# Fitting a minibinder to a VOC domain-containing protein

How do you cover a protein surface where greasy side chains lie beside charged ones, bordered by loops rich in glycine and proline? Burying hydrocarbon generally pays, while stripping water from a charge has a cost. This is the problem posed by our target, a VOC domain-containing protein from the Terrabacteria group.

Target sequence: MSRATRITHVATVGIRVADQRKATEFYVGELGFEVRRDVPFGGGRWIEVAPPGATTTVALVPEGVPGGIRLATRDADADHADLRARGVDADAEVLRTGPGVPHMFAVRDPDGNDLIVVESS

Starting binder, 64 residues: SKHRVRKLIITYKPKDPKDNTLRRLEFEFSDDEPQEDYNLMLELVYETVLILGPRFRGVKLIEN

Every structure and outcome here is computed, with nothing measured in a lab. Each mutant is compared with the baseline, the best design so far. Mutations always refer to the binder.

## 1. L25M

Binder L25, on the second strand, touches target V65. Is the L25M mutant predicted to bind less well than the baseline?

No, about as well, so the baseline stays. Methionine touches target P66 instead, apparently an even trade of nonpolar contacts.

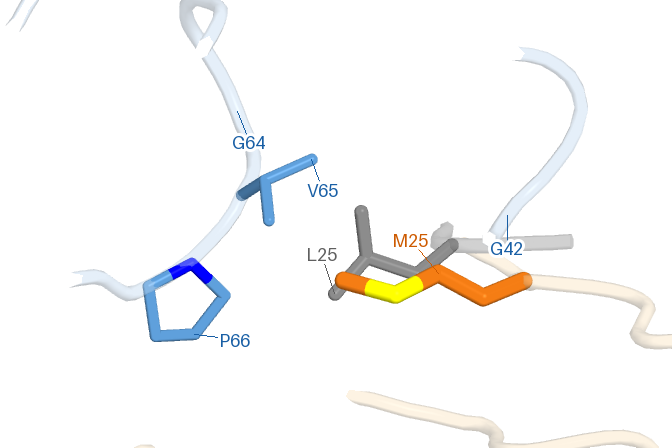
L25M near target V65 and P66, with the old side chain gray, the new one orange and target residues blue. Dashes in these pictures mark polar contacts in a single prediction; the text goes by what most predictions agree on, which may be fewer bonds.

## 2. L50M

On the binder's helix, L50 rests against target L95, M104, F105 and I116. Would L50M count as an affinity-maturing change?

No, predicted affinity stays flat, and leucine remains. Methionine keeps the same partners, suggesting that this patch accepts either hydrophobic shape.

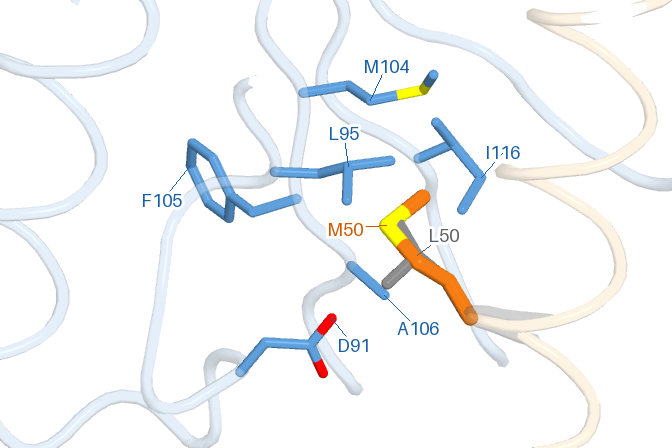
L50M with target L95, M104, F105 and I116.

## 3. E47H

The binder's helical E47 forms a salt bridge with target R70 and touches M104 and I116. May we ask whether E47H is bad news for binding?

It is predicted to be neither good nor bad, and is not kept. Histidine hydrogen-bonds to target R70 and the G67 backbone while touching W46 and I116, which may offset the lost salt bridge.

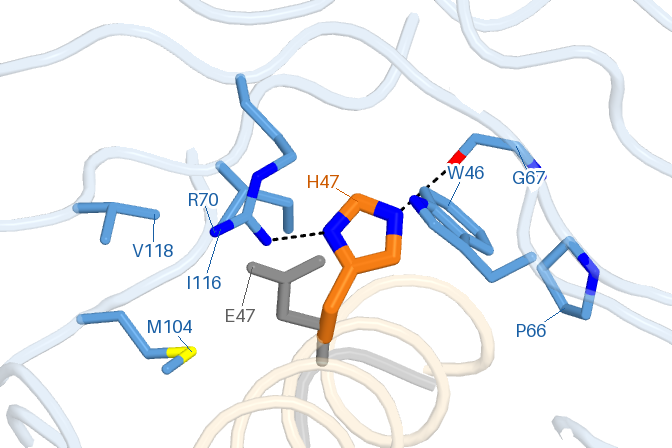
E47H with target W46, G67, R70 and I116.

## 4. M41K

Binder M41, on the helix, lies against target V39 and P40. Does M41K disrupt association with the target?

No, predicted association is promoted, and this mutant becomes the baseline. Lysine retains only target V39, while binder V45 gains contact with target F41. Lysine may suit this spot because its hydrocarbon stem can pack while its charged tip stays in water.

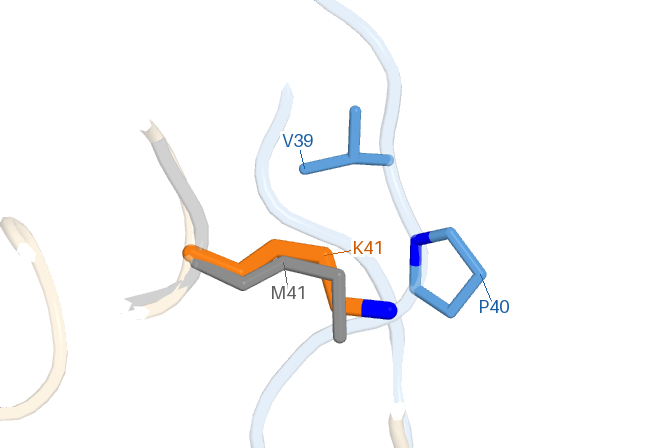
M41K beside target V39 and P40.

## 5. L50R

Binder L50 now touches target L95, M104 and F105. Is the L50R mutant expected to bind less well than the baseline?

Yes, far less well, so it is dropped. No reliable bound arrangement emerges, leaving no new contacts to interpret. A likely cause is the cost of pushing a charge into a hydrophobic patch.

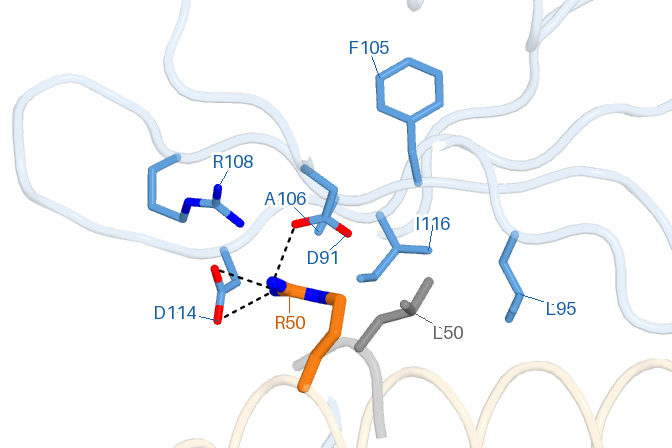
L50R with target L95, F105, R108 and I116.

## 6. L44I + I51L

On the binder's helix, L44 meets target F41 and W46, while I51 meets target P66, D114 and I116. Would L44I + I51L mature affinity?

No, computed affinity is level, and the baseline stands. Binder I44 keeps both aromatic partners, and L51 keeps target P66 and I116 but loses D114. Exchanging these isomers probably preserves much the same greasy surface.

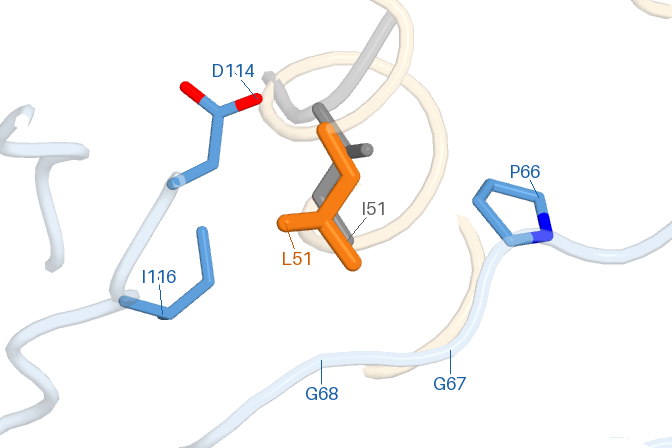
I51L, from L44I + I51L, with target P66, D114 and I116.

## 7. Y46W

The binder's helical Y46 leans on target L95, T97 and V101. Is Y46W bad news for binding?

No, the prediction is neutral, and tyrosine stays. Tryptophan reaches the same residues, so its larger ring system seems to add nothing useful.

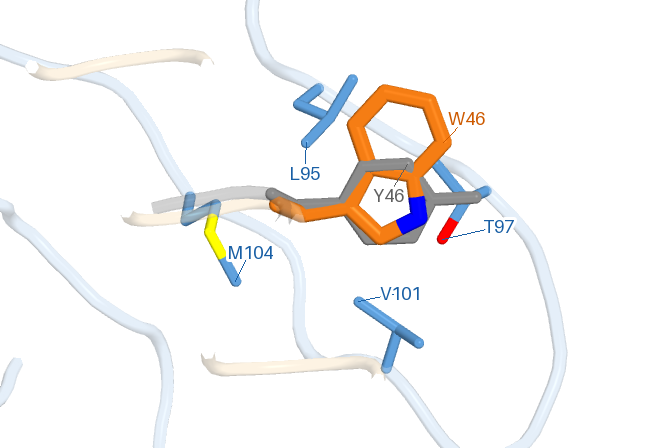
Y46W against target L95, T97 and V101.

## 8. L25M

With M41K in place, binder L25 still contacts target V65. Does L25M disrupt association in this setting?

No, modelled association is unaffected, and the baseline holds. Methionine again shifts to target P66, while binder L52 loses its contact with that proline. Packing appears merely to be redistributed.

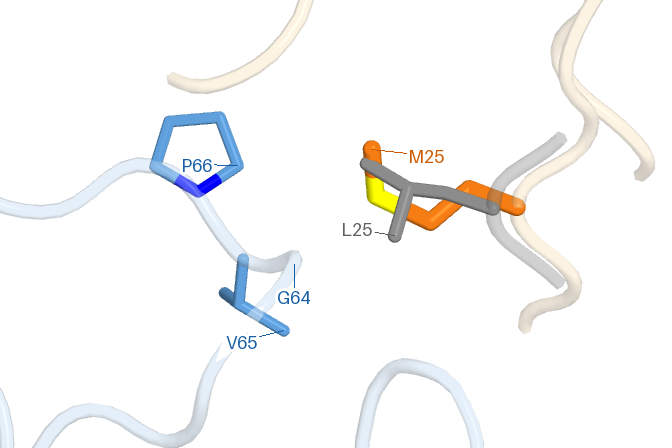
L25M with target G64, V65 and P66.

## 9. E43Q

Binder E43, on the helix, makes a salt bridge with target R70 and touches P102 and M104. Is the E43Q mutant predicted to bind less well?

No, it is predicted to bind better, and becomes the baseline. Glutamine keeps only target P102. Elsewhere, binder K41 regains target P40 and binder Y46 gains target M104, while binder L50 loses target L95. Partly burying glutamate's charge may have cost more than the salt bridge repaid.

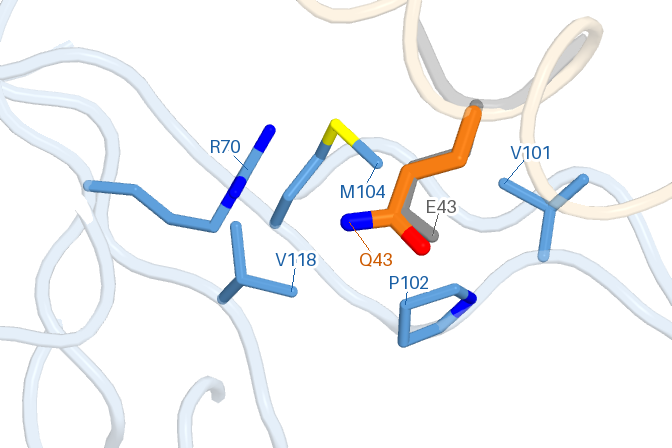
E43Q with target R70, P102 and M104.

## 10. K41W

Binder K41 runs alongside target V39 and P40. Would K41W be considered affinity-maturing?

No, it erodes predicted affinity, so lysine stays. Tryptophan leaves those partners for target F41, and binder E26 loses its backbone hydrogen bond to target G42. A rigid, bulky ring may follow this stretch less well than a flexible chain.

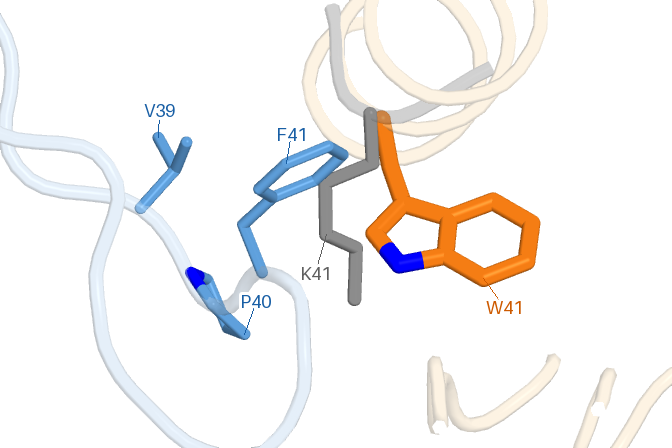
K41W beside target V39, P40 and F41.

## 11. Q43Y

Binder Q43 touches target P102. Might Q43Y be bad news for binding?

Yes, it is predicted to be very bad news, and glutamine stays. Tyrosine hydrogen-bonds to target R70 and contacts P102, M104 and V118, while binder K41 loses target P40. These mostly richer contacts do not explain the large drop, though the ring may crowd the site.

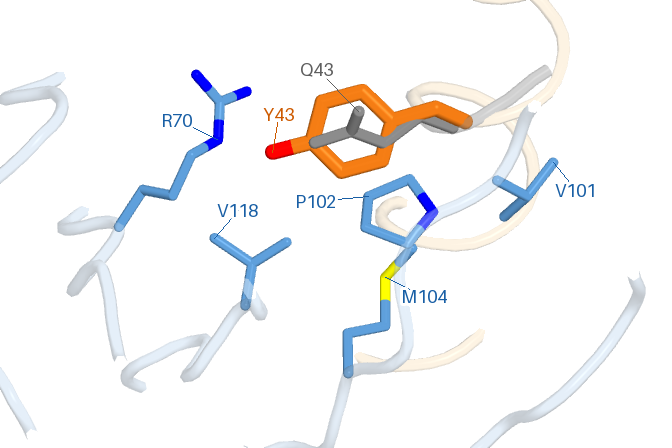
Q43Y with target R70, P102, M104 and V118.

## 12. L8A + T48I

Binder L8, on the first strand, has no lasting target contact, while the helical T48 touches target P66. Does L8A + T48I disrupt association?

No, computed association is promoted, and both mutations enter the baseline. Binder A8 also lacks a steady partner, but I48 spans target F41 and P66. Binder K41 gains a hydrogen bond to the target's P40 backbone, although binder Y12 and E26 lose theirs to the target's loop glycines. Added hydrophobic packing is a plausible cause, but neither mutation is tested alone.

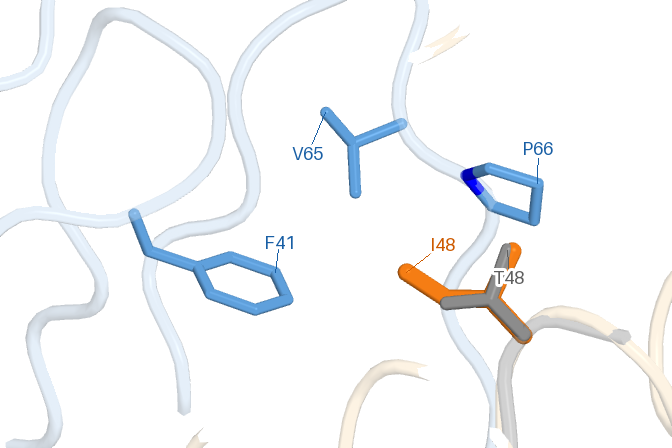
T48I, from L8A + T48I, with target F41, V65 and P66.

## 13. I48V + I51Y

Binder I48 contacts target F41 and P66, and binder I51 contacts target P66, G67, D114 and I116. Is I48V + I51Y expected to bind less well than the baseline?

No, about as well, and neither mutation is kept. Valine retains its predecessor's partners. Tyrosine trades target D114 for G68 and hydrogen-bonds to the G68 and I69 backbone. Those bonds may simply replace bonds to water, or the two mutations may offset each other.

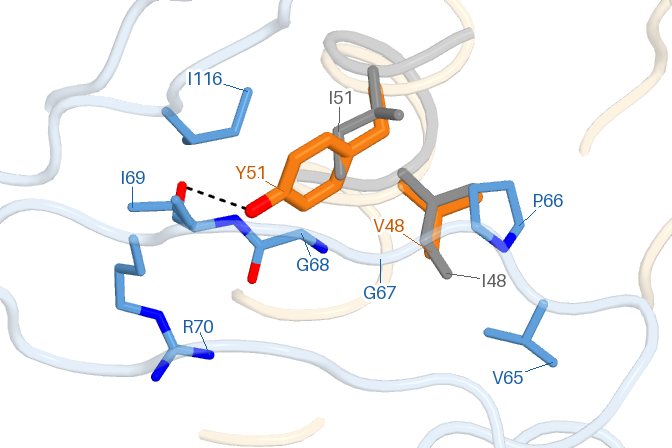
I48V + I51Y with target P66, G68, I69 and I116.

## 14. V45F

The binder's helical V45 sits against target F41. Would V45F mature affinity?

No, modelled affinity falls, and valine remains. Phenylalanine only grazes target F41, and binder K41 loses its hydrogen bond to target P40. The ring is probably too large to settle where valine fits.

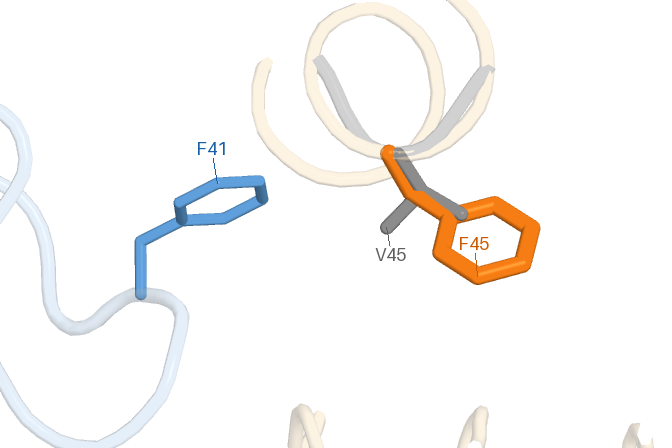
V45F next to target F41.

## 15. F27Q + L44R

Binder F27, on the second strand, covers target F41 and G42, while binder L44 meets target F41 and W46. Is F27Q + L44R bad news for binding?

Yes, predicted binding is far worse, and the pair is dropped. Glutamine still touches target F41 and hydrogen-bonds to the G42 backbone. Arginine keeps the aromatic partners and forms a salt bridge with target E48, but lies close to the target's positive R37 and R70. Charge repulsion and loss of the phenyl ring could both contribute.

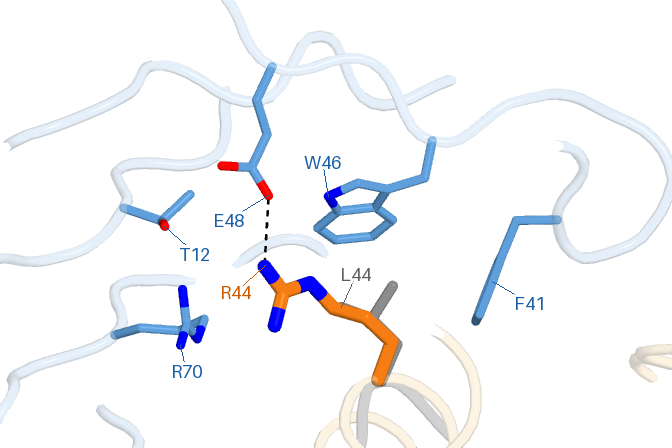
L44R, from F27Q + L44R, with target F41, W46, E48 and R70.

## 16. E26Y + N39H

Binder E26, on the second strand, just brushes target G42 and G43, while the binder's helical N39 touches target G100. Does E26Y + N39H disrupt association?

No, predicted association is unaffected, and the baseline stands. Both new residues repeat the old contacts, perhaps because these glycines offer larger side chains little to grip.

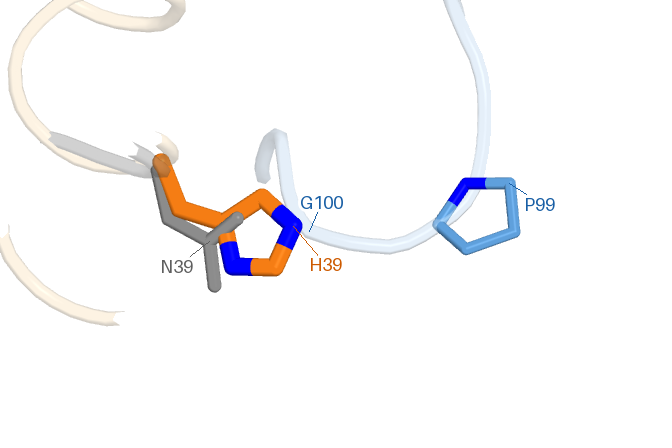
N39H, from E26Y + N39H, near target P99 and G100.

## The resulting design

The best design is mutant 12, carrying L8A + M41K + E43Q + T48I. It is predicted to bind far better than the start, with a confidently modelled interface.

Final sequence: SKHRVRKAIITYKPKDPKDNTLRRLEFEFSDDEPQEDYNLKLQLVYEIVLILGPRFRGVKLIEN

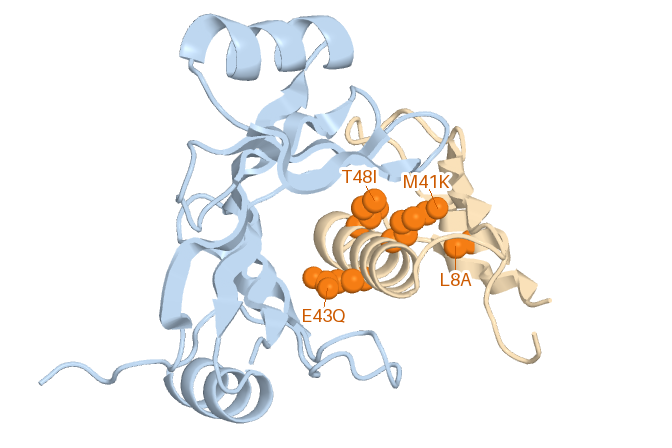
The final complex, target pale blue and binder pale orange, with side chains that differ from the start as orange spheres.

## What this target wants from a binder

The predictions favor a helix with a hydrophobic face of moderately sized side chains. Binder L44, V45 and I48, joined by F27 from the strand, gather around target F41. Binder I48, I51 and L52 cover target P66, while binder Y46 and L50 meet the patch around target L95 and M104. Similar hydrophobic replacements are tolerated at binder positions 44, 46, 48, 50 and 51, some tested only in pairs.

Beside this face, the predictions favor flexible lysine at binder position 41 and neutral glutamine at 43. At binder position 47, either glutamate or histidine can engage target R70.

They disfavor bulky aromatics at binder positions 41, 43 and 45, arginine at 50, and F27Q combined with L44R. Matching a side chain's size and polarity to its surroundings appears to matter more for predicted binding than adding contacts.